Nanobody mutations against an addiction module toxin of the RelE/StbE family from Enterobacterales

Target sequence: MRIEWSREAQEELWSIIDYIDERNPQAARRLHREIEAVVLSLPLNPLMHRLGRVDNTREIVVHPNYLIVYRIIGHIEVLSVIHAKREYP

Starting nanobody, numbered sequentially along the chain: QVQLVESGGGLVQSGDSLRLSCTASGRSFIFFVMGWYRQAPGKRRELVADIGFLYITNYADSVKGRFTISRDNTKDTVYLQMNSLKPEDTAVYYCNAQRSRRTPPYWGKGTQVTVSS

All structures and binding effects described here were predicted by computation, and none was measured.

Trial 1. Y55G, in the nanobody's CDR2, weakened the modelled interaction relative to the starting design, which served as the first parent. Y55 had only grazed target E36, so there was little direct contact to lose, yet the mutant could not be placed reliably. Glycine may have made the loop too flexible.

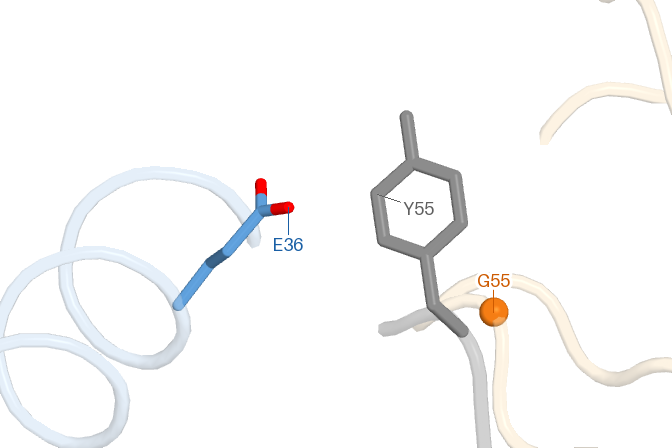
Y55G near target E36, with the old side chain in gray, the new one in orange and target residues in blue. These views use one predicted model apiece and draw its polar contacts as dashes; the discussion ignores those that don't recur across predictions.

Trial 2. With N58D in CDR2, the modelled interaction was weaker. N58 had formed a hydrogen bond with target Q10, and the mutant's binding geometry was uncertain. Aspartate is similar in size but charged and unable to donate a hydrogen bond, so the neutral amide may have mattered.

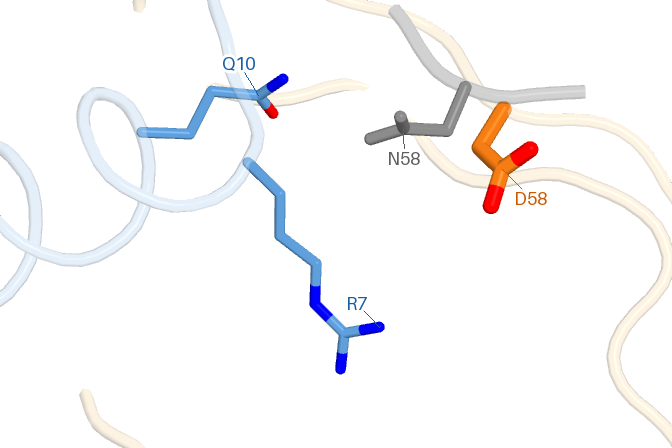
N58D with target R7 and Q10.

Trial 3. S28P/I56E, spanning CDR1 and CDR2, also made the modelled interaction weaker. S28 had only brushed target R29, whereas I56 had rested against target W5 and Q10. No dependable complex emerged. A charge beside the tryptophan ring is a plausible cause, but proline could also have distorted CDR1.

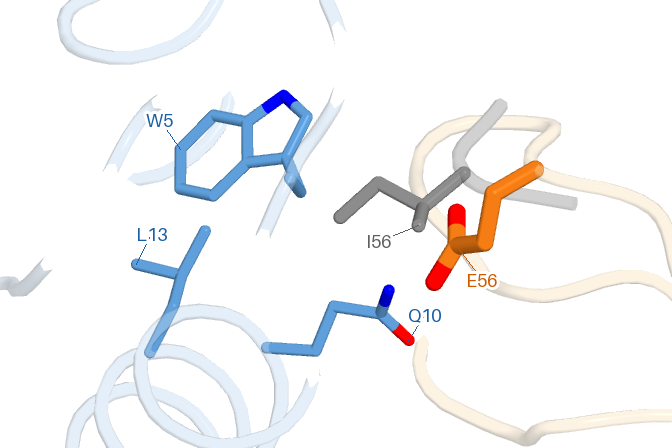
I56E with target W5, Q10 and L13.

Trial 4. The modelled interaction weakened with N58Y/R99I, in CDR2 and CDR3. Besides the N58 bond to target Q10, this put at risk R99's salt bridges with target D18 and D21 and its backbone hydrogen bond to target W14. Isoleucine cannot pair with acids, and tyrosine is much bulkier than asparagine. The mutant's placement was unclear, and either change could have been responsible.

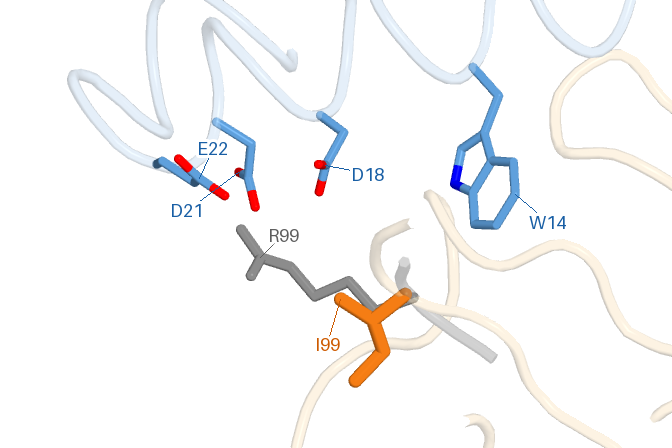
R99I with target W14, D18, D21 and E22.

Trial 5. R99K, in CDR3, strengthened the modelled interaction and became the new parent. Lysine kept the backbone hydrogen bond to target W14 and the salt bridges with D18 and D21. Since the partners were unchanged, the contacts do not explain the gain, though a smaller charged tip may have fitted the acidic pair more comfortably.

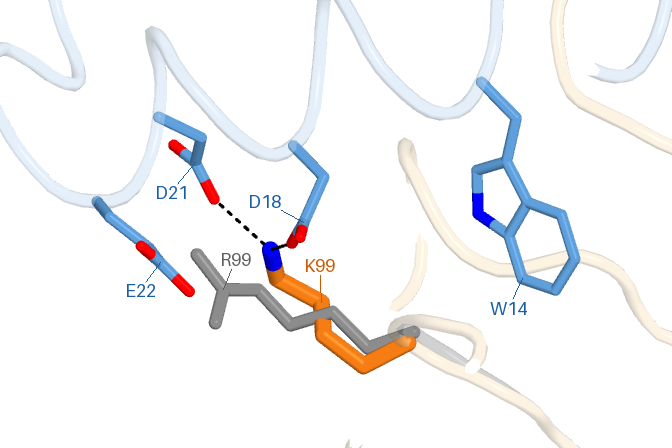
R99K with target W14, D18, D21 and E22.

Trial 6. F53Y, in CDR2, gave a weaker modelled interaction. F53 had sat against target L13, W14, I17 and H32, a largely nonpolar patch on the helices, and the tyrosine version had no trustworthy docking arrangement. The added hydroxyl probably lacked either room or a polar partner.

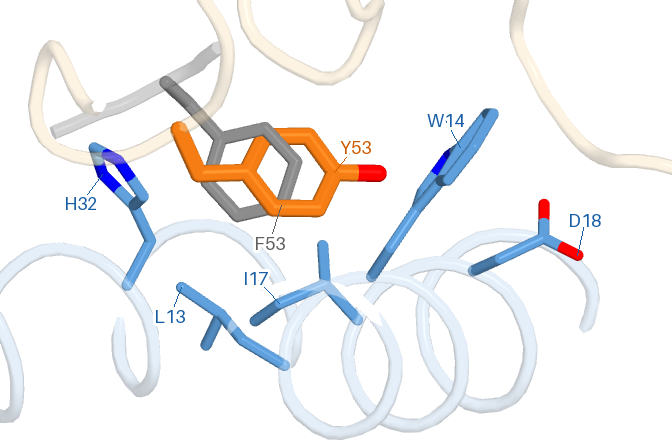
F53Y with target L13, W14, I17, D18 and H32.

Trial 7. Under I30S/F53E, the modelled interaction became much weaker. In this parent, I30 of CDR1 had no consistent contact with the target, while F53 covered the patch around target L13 and I17. The mutant could not be positioned with confidence. Burying a carboxylate is costly, which makes F53E the likelier cause, although it was not tested alone.

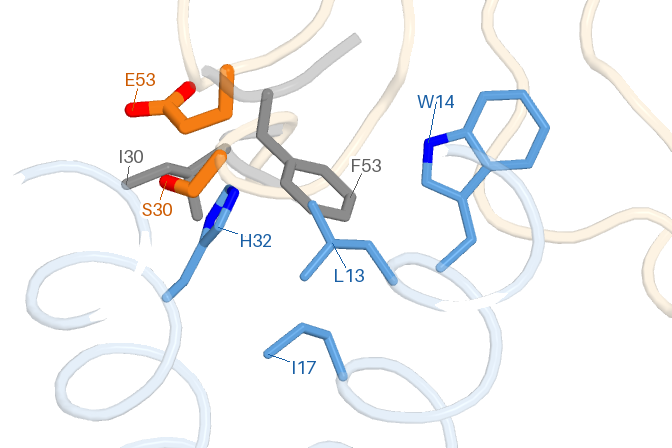
F53E and I30S with target L13, W14, I17 and H32.

Trial 8. F53L made the modelled interaction much stronger and was carried forward alongside R99K. Leucine touched the same target residues as phenylalanine: L13, W14, I17 and H32. Taken with the tyrosine and glutamate results, this suggests that the patch preferred a nonpolar side chain, and that a smaller, more adaptable one fitted better than a flat ring.

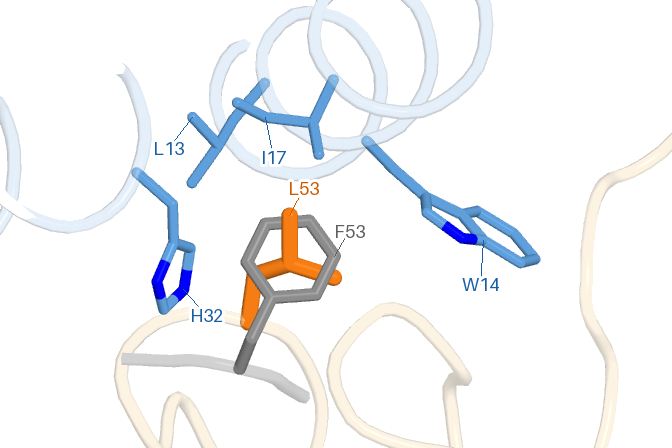
F53L with target L13, W14, I17 and H32.

Trial 9. R101I, in CDR3, left the modelled interaction essentially unchanged and was not kept. Isoleucine still lay against target E11 and W14 but gave up arginine's salt bridge with E11, while the nanobody's I30 picked up contact with target R29. Either the bridge was worth little or nonpolar contact made up for it.

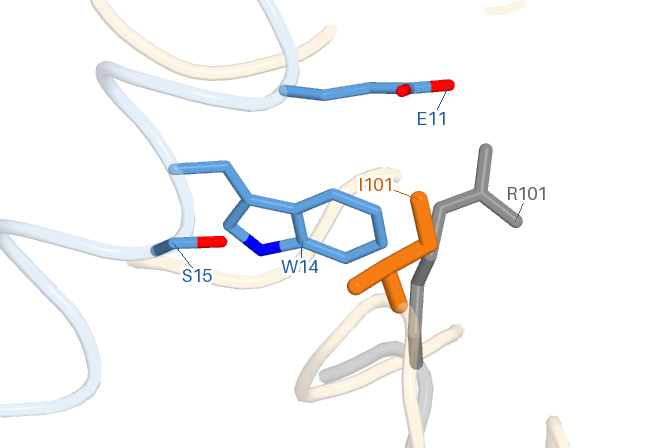
R101I with target E11, W14 and S15.

Trial 10. I30E/I56L produced a weaker modelled interaction. E30 gained a salt bridge with target R29, and L56 met target W5 and Q10 just as isoleucine had. These contacts do not account for the decline, and the two mutations cannot be separated. An extra charge pair was no guarantee of a better design.

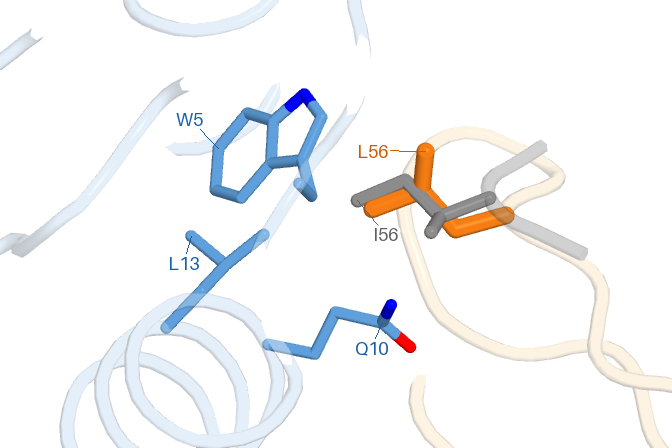
I56L with target W5, Q10 and L13.

Trial 11. The modelled interaction got weaker with F31Y in CDR1. F31 had nestled among target I17, D21, A28, R29 and H32, with its backbone hydrogen bonded to W14. Tyrosine preserved that bond and the contacts with I17, D21 and H32, but lost A28 and R29. The hydroxyl may have forced the ring out of its snug position.

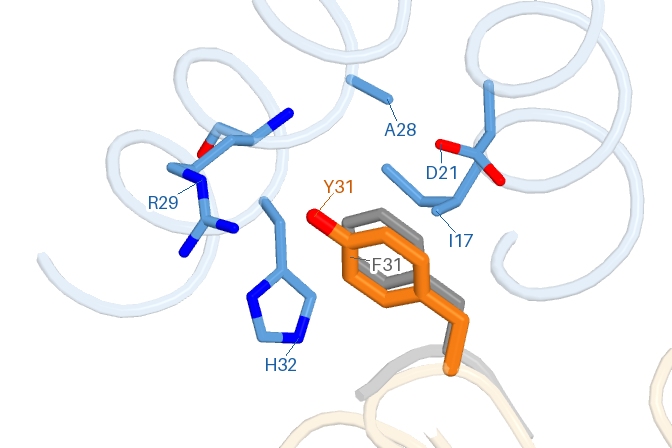
F31Y with target I17, D21, A28, R29 and H32.

Trial 12. Q98V/K99R, both in CDR3, weakened the modelled interaction greatly. V98 still touched target W14, as glutamine had. R99 kept the backbone bond to W14 and the salt bridge with target D21 but not the one with D18, and the nanobody's F31 lost its own backbone bond to W14. Returning to arginine probably cost something, given trial 5, and the branched valine may also have shifted the loop.

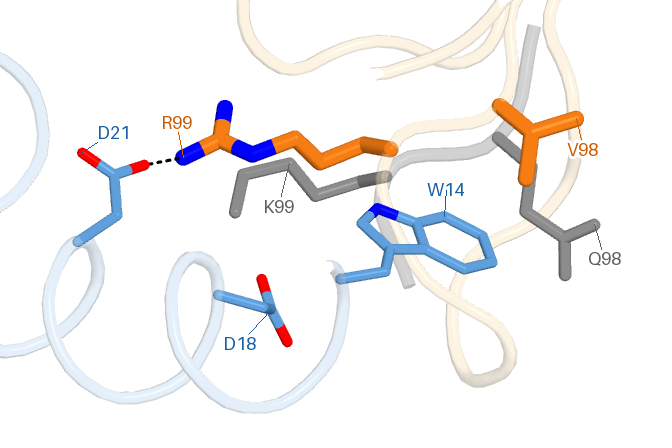
K99R and Q98V with target W14, D18 and D21.

Trial 13. After F31G, the modelled interaction was far weaker. Glycine removed the ring that had reached from target I17 and D21 across to A28, R29 and H32, and no reliable binding mode remained. Together with F31Y, this pointed to F31 as an anchor that needed both its bulk and its nonpolar tip.

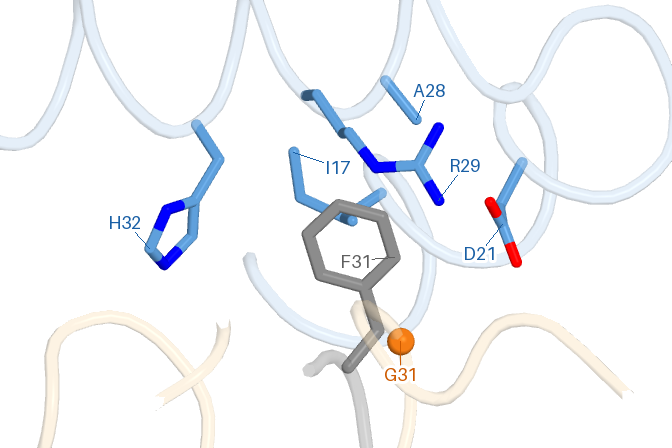
F31G with target I17, D21, A28, R29 and H32.

Trial 14. Y55D/R101L gave a stronger modelled interaction, and both mutations joined the parent. D55 had no regular target contact, giving up tyrosine's faint one with E36. L101 stayed against target E11 and W14 without the salt bridge. Elsewhere, the nanobody's I30 met target R29 and its S100 met target D18. Leucine may have suited the tryptophan surface, but isoleucine had made similar contacts to no benefit, and neither mutation was tried alone.

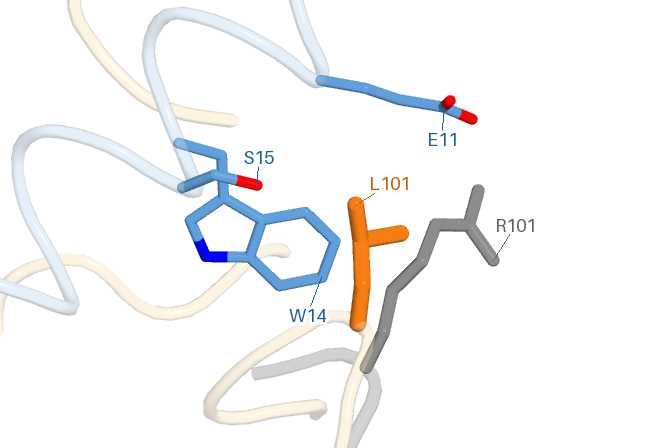
R101L with target E11, W14 and S15.

Trial 15. V33W, in CDR1, left the modelled interaction weaker. Valine had touched only target W14, whereas tryptophan also reached R7, Q10 and E11. Meanwhile, the nanobody's N58 lost its contact with target R7. The large ring probably crowded its neighbours, so touching more of the target did not mean fitting it better.

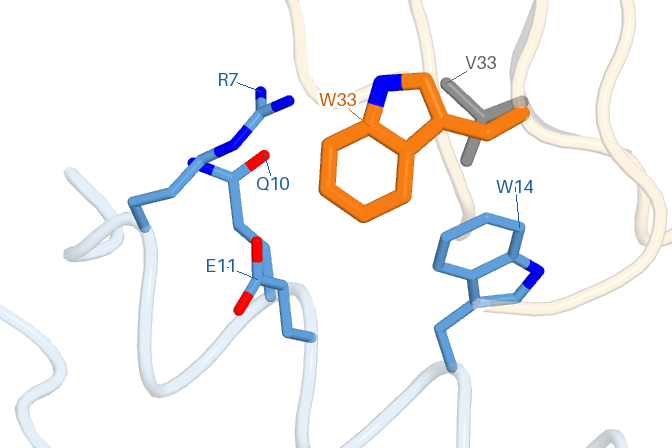
V33W with target R7, Q10, E11 and W14.

Trial 16. R102D, in CDR3, made no appreciable difference to the modelled interaction, so the parent stayed. R102 had formed salt bridges with target D18 and E22, while aspartate had no lasting contact. That even a charge reversal was tolerated suggests these bridges added little, perhaps because they were exposed to water.

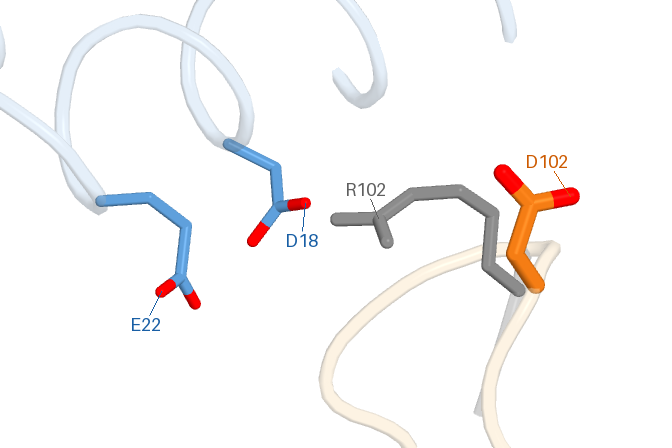
R102D with target D18 and E22.

Trial 17. The modelled interaction also held about level with R102H, which was not adopted. Histidine did not engage the target, so the bridges to D18 and E22 again disappeared, and the nanobody's S100 lost contact with D18. This supported the view that position 102 was permissive.

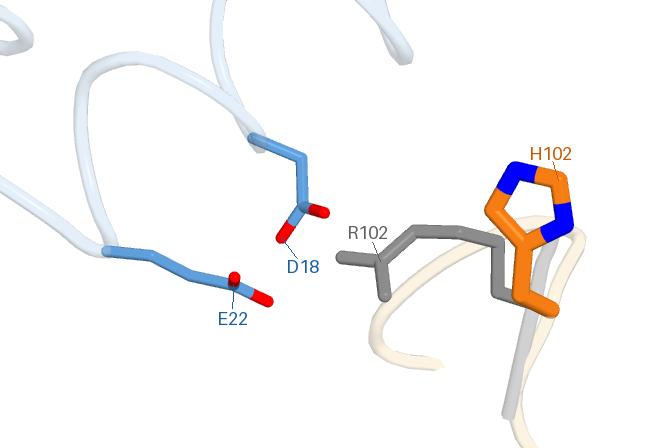
R102H with target D18 and E22.

Trial 18. V33P led to a much weaker modelled interaction. Proline still touched target W14, but the nanobody's F31 lost its backbone bond to W14 and its contact with I17, and I30 left target R29. L101 gained contacts with target S15 and D18, including a backbone bond to D18, without rescuing the design. Proline's constrained backbone probably disturbed CDR1 and displaced the F31 anchor.

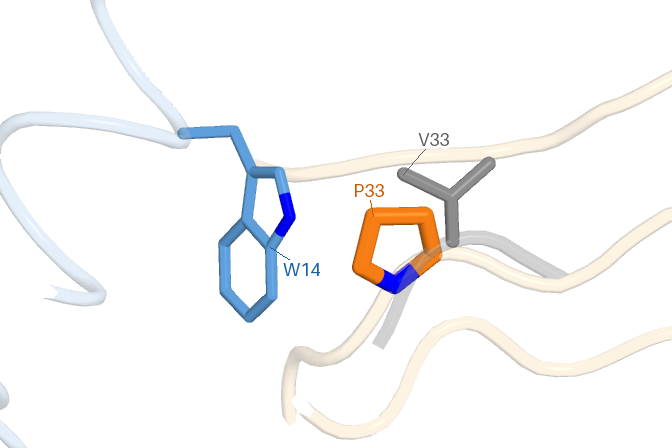
V33P with target W14.

Trial 19. With L54I/L101G, in CDR2 and CDR3, the modelled interaction weakened sharply. L54 had lain against target W5, L13, H32 and E36. Isoleucine exchanged the H32 side-chain contact for I35 while keeping a backbone hydrogen bond to H32. G101 lost touch with target E11 and W14, and the nanobody's D50 and N58 lost their salt bridge and contact, respectively, with target R7. Uncovering W14 may have been costly, but the altered fit at 54 could have contributed too.

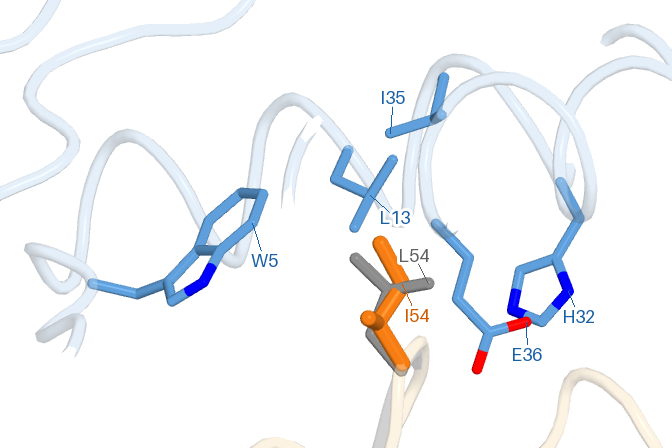
L54I with target W5, L13, H32, I35 and E36.

The best design overall came from trial 14 and carried F53L/Y55D/R99K/R101L. Its modelled interaction was much stronger than that of the starting nanobody, and its interface was predicted with confidence.

Final sequence: QVQLVESGGGLVQSGDSLRLSCTASGRSFIFFVMGWYRQAPGKRRELVADIGLLDITNYADSVKGRFTISRDNTKDTVYLQMNSLKPEDTAVYYCNAQKSLRTPPYWGKGTQVTVSS

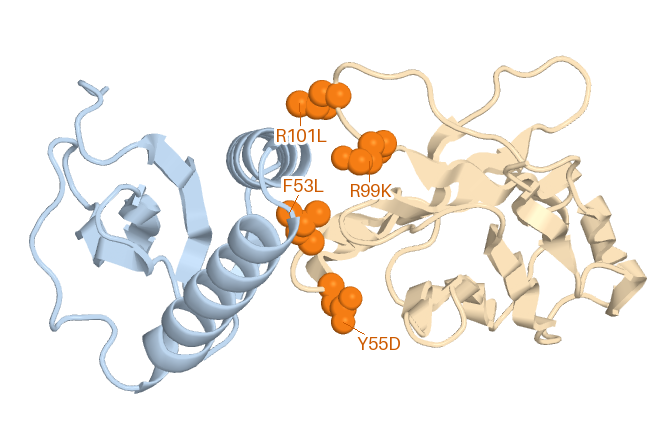
The whole final complex, with the target in pale blue, the nanobody in pale orange and side chains that differ from the start as orange spheres.

For this target, the predictions favor well-fitted nonpolar side chains on the helical surface around L13, W14, I17 and H32. On the nanobody, that means phenylalanine at 31, leucine at 53 and a modest side chain such as valine at 33. L54 and I56 extend the coverage to target W5, while Q98 and L101 flank target W14, although these were changed only in pairs or, at 101, without a clear preference over arginine. Position 101 appears to need a substantial side chain rather than a charge.

Among polar contacts, the predictions favor lysine at nanobody position 99, facing target D18 and D21, and asparagine at 58, facing target Q10. The nanobody's D50 pairs with target R7 but was never varied, and the salt bridges from 102 appear dispensable. The changes to avoid are hydroxyl-bearing rings at 31 or 53, glycine at 31 or 55, tryptophan or proline at 33, aspartate at 58, and probably acidic residues at 53 or 56.